Supplementary note: single-residue mutations in a nanobody modelled against a phage XkdN-like protein

Target, a phage XkdN-like protein from Eubacteriales (possibly one domain of it): MEENRLPYETLKIGDTEYKLKISASSAIEIEKKTGKSLVAGMADFDKLETVTLYLWGALNRFQANIDVRKAQEIYDDYIDAGGDLSDMAEILFKTLTVSGFFKRQQAEKLLALAEKAESGAVQES
Starting nanobody, 114 residues: QVQLVESGGGLVQAEGSLRLSCLVSGDVLLFNLLGWYRQAPGKQREFVARILGEGYTTYADSVRGRFTISKDNSKKTLYLQMGSLQPEDTAVYYCRLLSGREYWGQGTQVTVSS

Modelled complex:
């Protein structure tokens, strides 16, 4: 990784700047509410409920007293400033990257594929 | 290894139509946030269109109403249907996938003559 890489992503709304990173505890709450793994739930980023829930999890690592309603208000501010849903989705994809969750999900996927390959070999013998 | 390969570019007359394709190959973790960008000579690469999930589309103002982005999940292919083409649409068009990492194709040339 480059030496100047930030350990978090940034959301700018006018002159306001938020640091974004998803903690393990926020990720678990998101997974409970969506019923999906964190990475699988990103397939639903065309839905406001999902996007604002992930934004909540991204905000509360560095900003105090953020609940989901506050995250929805911040989303509205972002839209009023000229952003859109797909812009927010891109920011959240990058947030999961800096939070390390793509590496965790990739490892889980590779393990599942390895187990499937072993089962296939056993089935033929 | 994820690879993106564009096709469908070429020379077309003004007011004509063209359909670009982008085949995504390799083991893609999320086939969900895809887009088209373009770069005209001497200009910065600019956003053209983006598709998120199963149908949330966003367009640059300069192409809204003329271009349609779509995808085929089973073929892992992103499309850009370009209509009412004008000389100012002349550029190299790039597809982009954001899936844990940012992936770009090598681009396809679109030239619109009057």
């Amino acid at each position: 990784m480059e030496e100047n890489r930030l350990p978090y992503e940034t959301l700018k709304i006018g002159d306001t700047e938020y640091k974004l990173k998803i903690s393990a505890s926020s990720a678990i709450e998101i997974e409970k509410k969506t019923g999906k793994s964190l990475v699988a739930g990103m397939a639903d980023f065309d839905k406001l409920e999902t996007v604002t829930l992930y934004l909540w999890g991204a905000l509360n690592r560095f900003q105090a007293n953020i609940d989901v309603r506050k995250a929805q208000e911040i989303y509205d501010d972002y839209i009023d400033a000229g952003g859109d849903l797909s812009d927010m989705a891109e920011i959240l994809f990058k947030t999961l990257t800096v939070s390390g969750f793509f590496k965790r999900q990739q490892a889980e996927k590779l393990l599942a594929l390895a187990e499937k390959a072993e089962s296939g070999a056993v089935q033929e013998s | 290894q994820v690879q993106l390969v564009e096709s469908g570019g070429g020379l077309v007359q003004a007011e004509g139509s063209l359909r670009l394709s982008c085949l995504v190959s390799g083991d893609v973790l999320l086939f969900n946030l895809l887009g088209w960008y373009r770069q005209a000579p001497g200009k910065q690469r600019e956003f053209v269109a983006r598709i998120l999930g199963e149908g949330y589309t966003t367009y640059a103002d300069s192409v809204r109403g003329r271009f349609t982005i779509s995808k085929d999940n089973s073929k892992k292919t992103l499309y850009l249907q370009m209509g009412s083409l004008q000389p100012e649409d002349t550029a190299v068009y790039y597809c982009r996938l954001l899936s844990g990492r940012e992936y770009w194709g090598q681009g396809t040339q679109v030239t619109v003559s009057s």

Every structure and every effect on binding described here is computed with a structure prediction model; nothing has been measured. Numbering runs sequentially along each chain as shown, not by an antibody scheme.

The modelled site on the target combines a greasy surface with an acidic edge. Helix residues V39, A40, M42, A43 and F93, with loop residues F45 and F102, supply most of the nonpolar surface. D84, D87 and E90 supply negative charge, with S86 and L85 among them and D46 on a nearby loop. In the starting design, binder residues L29, L30 and L33 (CDR1) and L98 (CDR3) lie against the nonpolar part. N32 hydrogen-bonds through its side chain to the backbone of M42. From CDR2, R50 forms salt bridges with D87 and E90, while L52, Y56 and T58 cover the stretch from F45 to A89. R96 in CDR3 also pairs with E90. Each trial below is compared with the working design, meaning the best design so far.

Trial 1. The mutation is L33N, in CDR1. In the starting design L33 rests against the target's E90 and F93. The variant is predicted to bind much worse, and the working design stays as it was. The model finds no reliable placement for N33, so no new contacts can be read. A likely reason is that asparagine's polar side chain is a poor substitute for leucine beside the ring of F93.

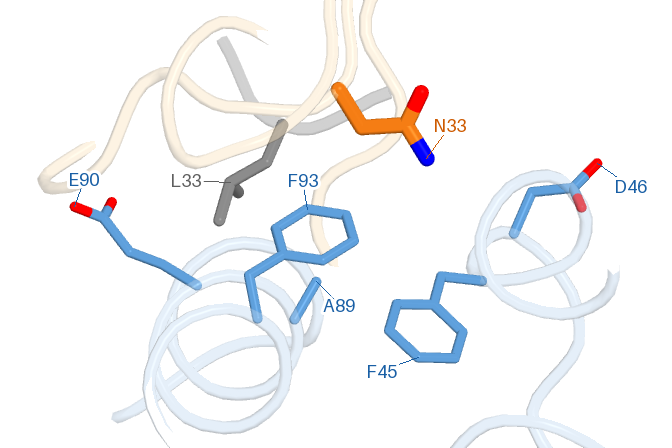
Close-up of L33N, with the old side chain gray, the new one orange, and target residues F45, D46, A89, E90 and F93 blue. Here and below, any dashes link polar atoms that lie close in one sampled model; the description keeps to bonds found in a majority of the models.

Trial 2. The mutation is L30F, also in CDR1, where L30 sits among the target's V39, M42, F93 and F102. Computed binding goes down sharply, and the mutation is not kept. Again the model gives no trustworthy pose. Phenylalanine is as nonpolar as leucine, so lost greasiness is an unlikely cause; its larger, flat ring may fit this surroundings poorly.

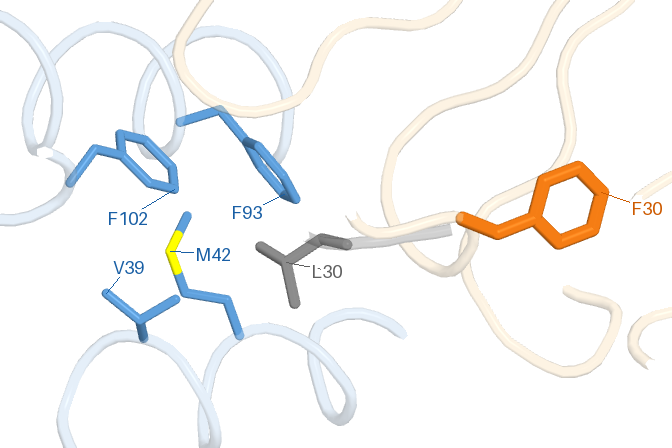
Close-up of L30F, the variant laid onto the earlier design's pose, with target residues V39, M42, F93 and F102.

Trial 3. The mutation is R101G, in CDR3. R101 has no lasting contact with the target. The change is predicted to improve binding, and G101 enters the working design. Glycine makes no lasting contact either, so the contacts do not explain the gain. It may be that a long, charged side chain here simply earns nothing.

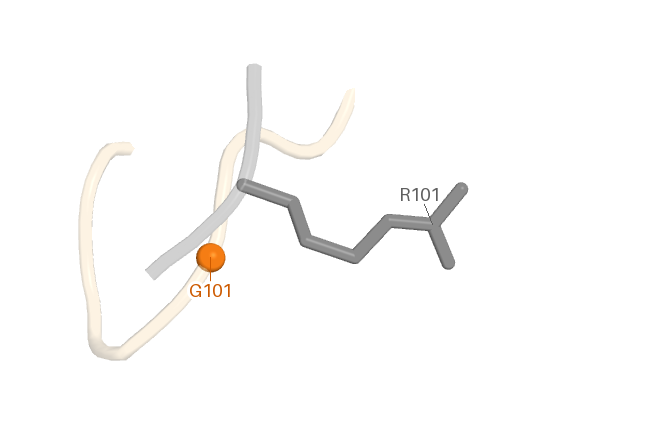
Close-up of R101G, where no target residue is close enough to be drawn.

Trial 4. The mutation is R96P, in CDR3. R96 forms a salt bridge with the target's E90. The variant is predicted to bind far worse, and R96 remains. No dependable pose emerges for P96. Proline carries no charge and cannot replace the salt bridge, which probably accounts for at least part of the loss.

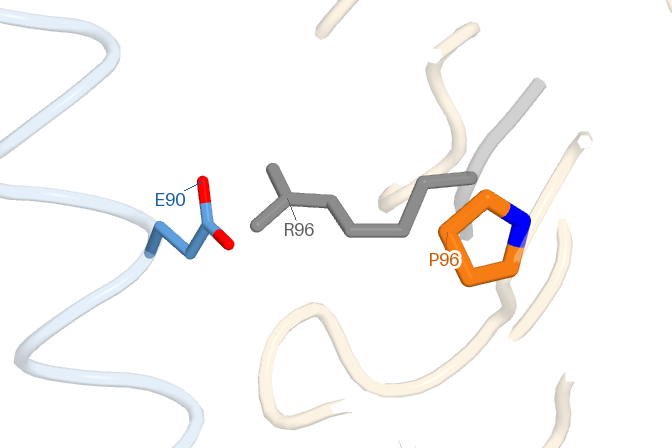
Close-up of R96P, with target residue E90.

Trial 5. The mutation is E54K, in CDR2, where the backbone of E54 hydrogen-bonds to the target's D46. Computed binding goes down, and E54 is retained. The backbone bond survives in K54; L30 also gains contact with A43, and the backbone of G100 gains a hydrogen bond to Q106. These contacts do not explain the loss, which is notable because a lysine near D46 might look favorable on charge alone.

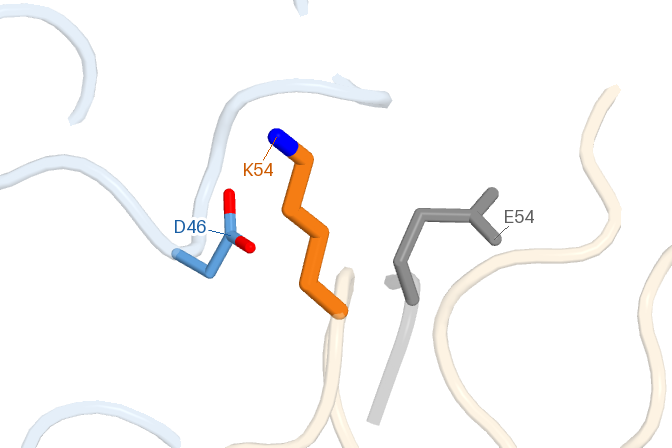
Close-up of E54K, with target residue D46.

Trial 6. The mutation is G100N, in CDR3. G100 only grazes the target's F102. With asparagine the design is predicted to bind better, and N100 joins G101 in the working design. N100 itself still meets F102 only lightly. Elsewhere, L30 gains contact with A43 while L33 gives up E90. The added contact at L30 may help, but the exchange is too small to explain the result with confidence.

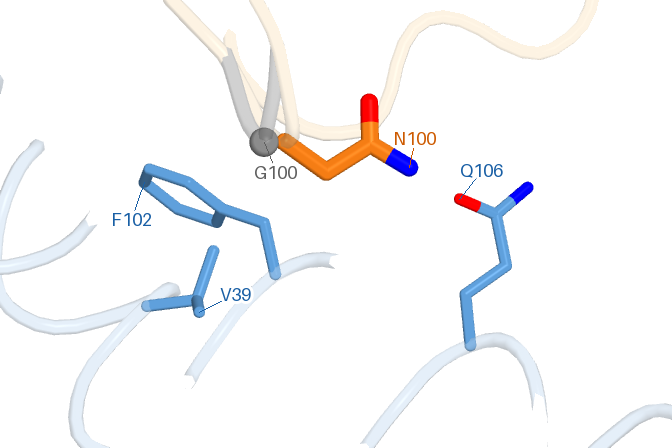
Close-up of G100N, the old binder laid onto the new pose, with target residues V39, F102 and Q106.

Trial 7. The mutation is Y56P, in CDR2, where Y56 lies against the target's L85. This is predicted to impair binding severely, and Y56 stays. P56 comes only lightly near D46 and L85. Proline is smaller and has no aromatic ring, so it probably covers L85 less well than tyrosine does.

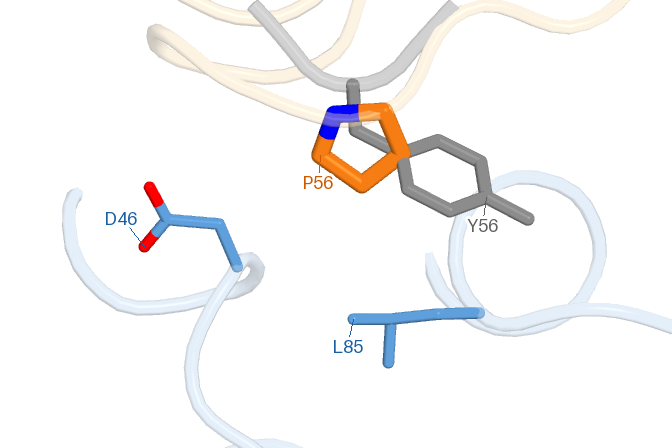
Close-up of Y56P, the old binder laid onto the new pose, with target residues D46 and L85.

Trial 8. The mutation is L30F, the same change as in trial 2 but now alongside G101 and N100. In this working design L30 contacts V39, A40, M42 and A43. Computed binding is essentially unchanged, and leucine is kept. F30 holds M42 and A43 but not V39 or A40; N32 gains a side-chain hydrogen bond to the backbone of A43, while the E54 backbone loses its bond to D46. Gains and losses may roughly cancel. The effect of phenylalanine here evidently depends on the rest of the design.

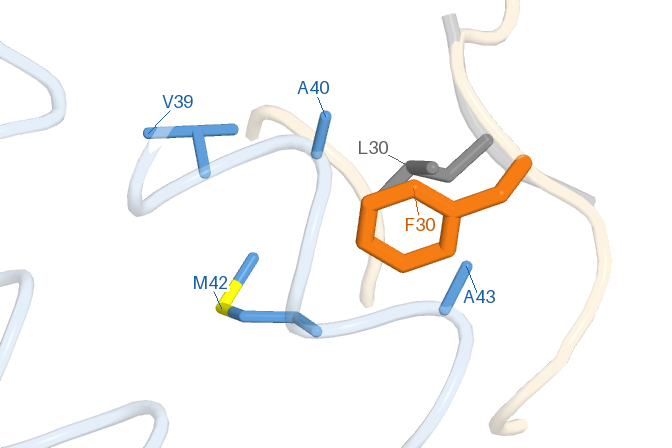
Close-up of L30F in the later working design, with target residues V39, A40, M42 and A43.

Trial 9. The mutation is L30R, at the same position, with the same four nonpolar neighbors. The variant is predicted to bind much worse and is set aside. R30 forms a salt bridge with D44, but the pose shifts: N32 leaves A43, R50 loses its salt bridge with E90, and the E54 backbone bond to D46 disappears. The likely reason is that a charged side chain suits this greasy patch badly, and one new salt bridge does not make up for it.

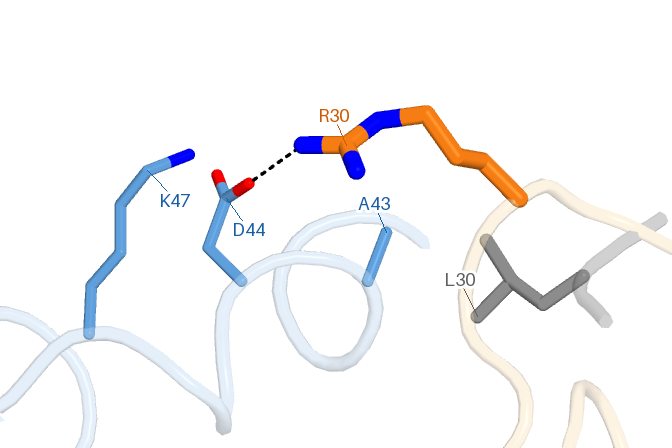
Close-up of L30R, the old binder laid onto the new pose, with target residues A43, D44 and K47.

Trial 10. The mutation is E54M, in CDR2, where the E54 backbone still bonds to D46. Computed binding falls steeply, so glutamate remains. The backbone bond persists in M54, and contacts even appear elsewhere: L29 with V39, L33 with E90, and N100 by hydrogen bond with Q106. The contacts therefore leave the loss unexplained. Together with E54K, the result suggests that the glutamate side chain matters in a way the contacts do not capture.

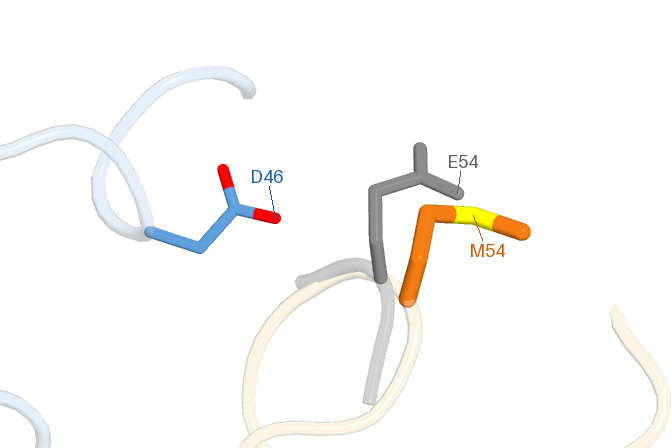
Close-up of E54M, the old binder laid onto the new pose, with target residue D46.

Trial 11. The mutation is G101D, in CDR3. G101 passes close to the target's F93 without settling against it. The change is predicted to impair binding, and G101 stays. D101 has no lasting contact, although L30 gains F93, L33 gains E90, and R50 gains a salt bridge with D84. Those additions do not explain the loss. Since glycine also improves on arginine here, the sign of the charge cannot be the whole story; a charged side chain of either kind may be unhelpful.

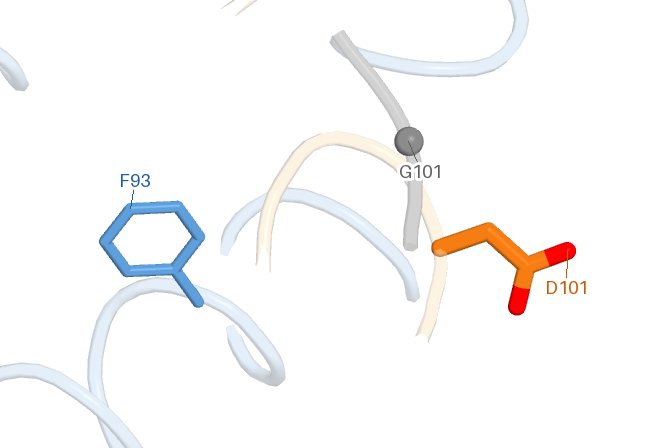
Close-up of G101D, with target residue F93.

Trial 12. The mutation is L52W, in CDR2. L52 lies against the target's D46, L85 and S86. The variant is predicted to bind far worse, leaving the working design unchanged. The model offers no reliable pose for W52. Tryptophan is much larger than leucine, and the space between these residues may not admit it.

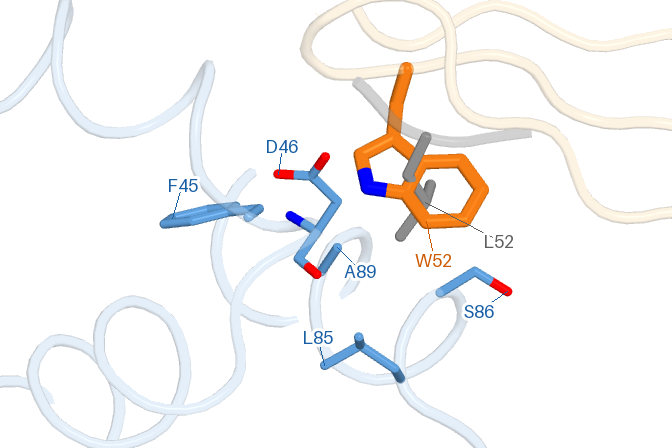
Close-up of L52W, with target residues F45, D46, L85, S86 and A89.

Trial 13. The mutation is T58S, in CDR2, where T58 hydrogen-bonds to the target's D84. Computed binding goes up, and S58 is carried forward with N100 and G101. S58 bonds to both D84 and S86, while L30 loses its contact with A43. Serine keeps the hydroxyl group in a smaller side chain, which may let it reach both partners.

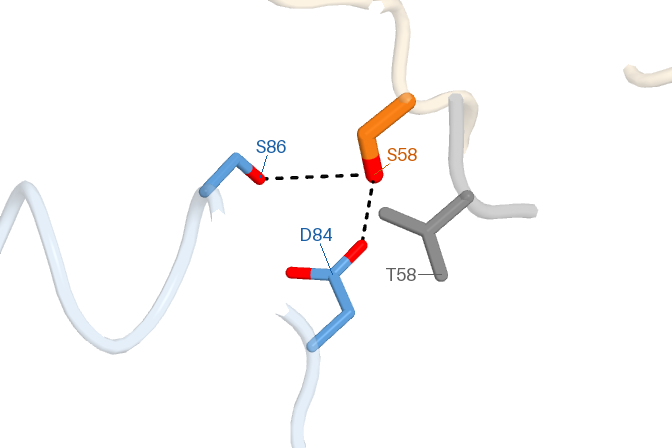
Close-up of T58S, with target residues D84 and S86.

Trial 14. The mutation is L29F, in CDR1. L29 merely skims the target's V39. The change is predicted to make binding worse, and L29 is kept. F29 does gain firm contact with V39 and A40, but the pose shifts, L30 loses V39, and L33 loses M42. The bulkier ring probably gains its own contacts at its neighbors' expense.

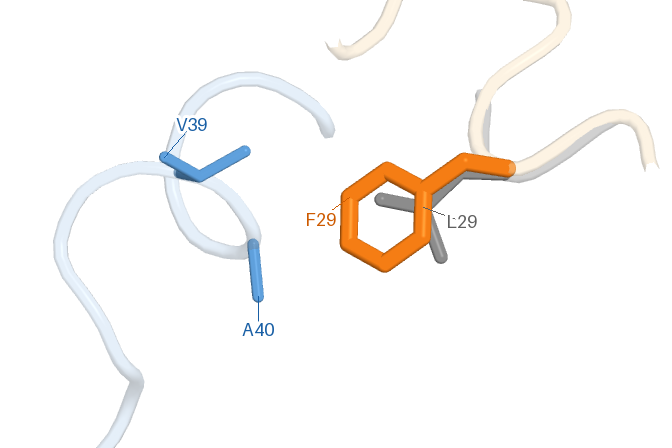
Close-up of L29F, the old binder laid onto the new pose, with target residues V39 and A40.

Trial 15. The mutation is S99T, in CDR3. S99 lies loosely near the target's M42, F93 and F102. Computed binding drops heavily, and serine remains. T99 stays loosely near F93 and F102, but the pose shifts. L33 trades M42 and F45 for F93, R50 no longer lies against E90, and L29 and L30 gain V39 and F93 respectively. Threonine is only slightly larger, yet even that added bulk may disturb a closely fitted loop.

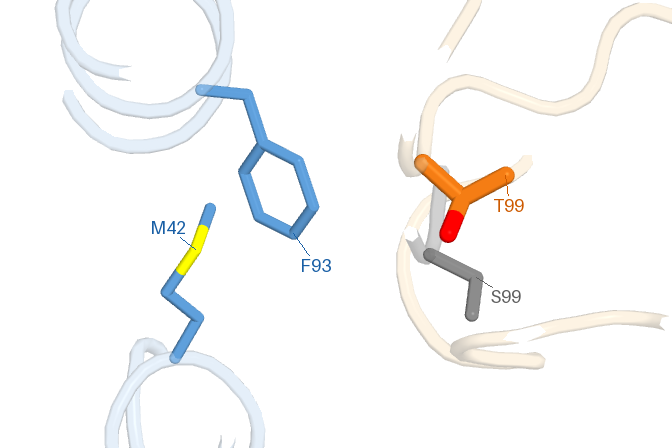
Close-up of S99T, with target residues M42 and F93.

Trial 16. The mutation is L98F, in CDR3, where L98 rests on the target's F93. The variant is predicted to bind much worse and is not adopted. F98 touches both E90 and F93, yet the pose shifts: L30 moves from V39 to A43, and L33 leaves M42 and F45 for A89. N32 gains a side-chain hydrogen bond to the backbone of A43. The larger ring may be displacing the CDR1 leucines from their better positions.

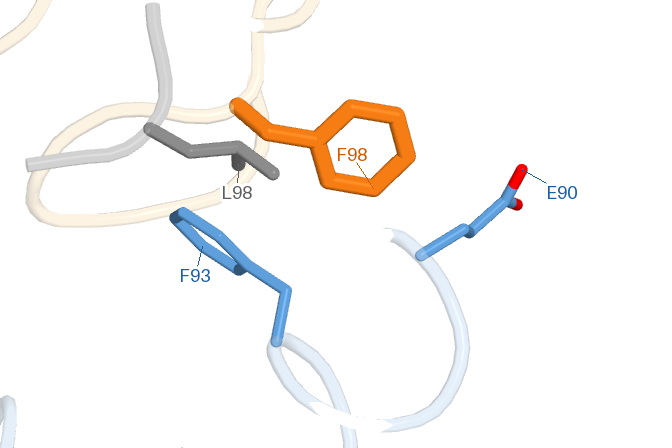
Close-up of L98F, with target residues E90 and F93.

Trial 17. The mutation is R96H, at the CDR3 position that pairs with the target's E90. This is predicted to impair binding greatly, and arginine stays. H96 has no lasting contact with the target. The pose shifts, L30 loses V39, and L33 exchanges M42 and F45 for A89. Y37 of the binder now hydrogen-bonds to E90, and N32 to the backbone of A43. Histidine is shorter than arginine and usually mostly uncharged near neutral pH, so it is a weak replacement for the salt bridge.

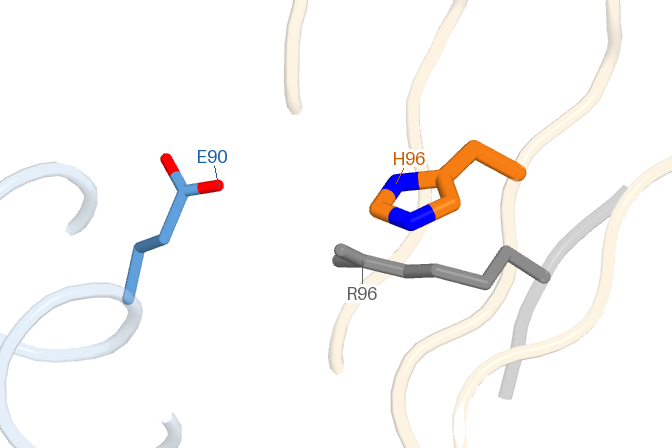
Close-up of R96H, with target residue E90.

Trial 18. The mutation is E102A, in CDR3. E102 has only slight contact with the target's F93. The variant is predicted to bind worse, and E102 is retained. A102 actually sits more firmly against F93, so the target contacts do not account for the loss.

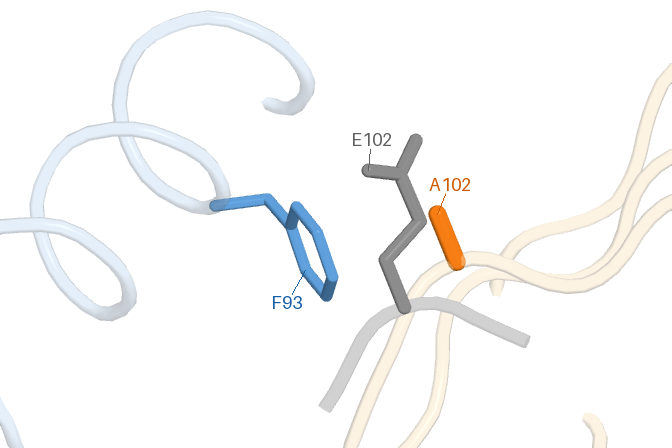
Close-up of E102A, with target residue F93.

Trial 19. The mutation is S58R, in CDR2, where S58 hydrogen-bonds to the target's D84 and S86. Computed binding goes down, and S58 stays. R58 forms salt bridges with D84 and D87, but the pose shifts: L30 gives up V39 for A43, and L33 gives up M42 and F45 for A89. N32 gains side-chain hydrogen bonds to the backbone of M42 and A43. The new charge pairs probably cost more nonpolar contact than they repay.

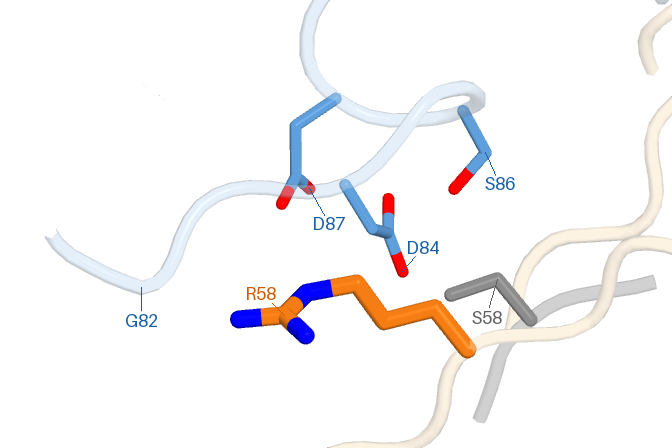
Close-up of S58R, with target residues G82, D84, S86 and D87.

The best design overall is the one from trial 13, carrying R101G + G100N + T58S, and it is predicted to bind much better than the starting nanobody.
Final design: QVQLVESGGGLVQAEGSLRLSCLVSGDVLLFNLLGWYRQAPGKQREFVARILGEGYTSYADSVRGRFTISKDNSKKTLYLQMGSLQPEDTAVYYCRLLSNGEYWGQGTQVTVSS

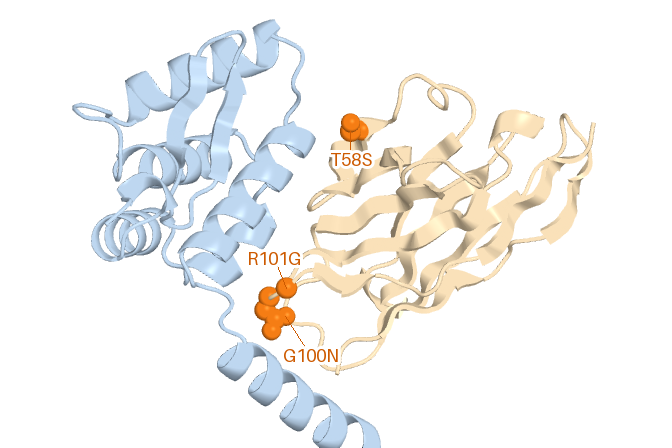
The whole final complex, with the target pale blue, the binder pale orange, and the side chains that differ from the start shown as orange spheres.

For this target, the predictions favor a binder that sets leucines against the nonpolar surface and arginines against the acidic edge. Leucine is favored at 33 over asparagine, at 29 and 98 over phenylalanine, and at 52 over tryptophan. At 30, arginine is strongly disfavored, while phenylalanine is harmful in one background and neutral in another. Tyrosine at 56 is preferred to proline.

R96 pairs with E90, and neither proline nor histidine replaces it in the predictions. R50 reaches D87, E90 and S86, and N32 lies by A43, but neither was varied, so their importance is inferred from contacts alone. At 58, a small hydroxyl side chain is favored: serine scores above both threonine and arginine. E54 and E102 are best left as glutamate, for reasons the contacts do not reveal. In CDR3, the predictions prefer serine to threonine at 99, asparagine to glycine at 100, and glycine to arginine or aspartate at 101.

What to avoid follows from this: polar or charged residues in place of the CDR1 leucines at 30 and 33, and added bulk where the loops already fit closely. A new contact or salt bridge is not enough by itself. Several variants gain one while the pose shifts and contacts elsewhere are lost, and they are still predicted to bind worse.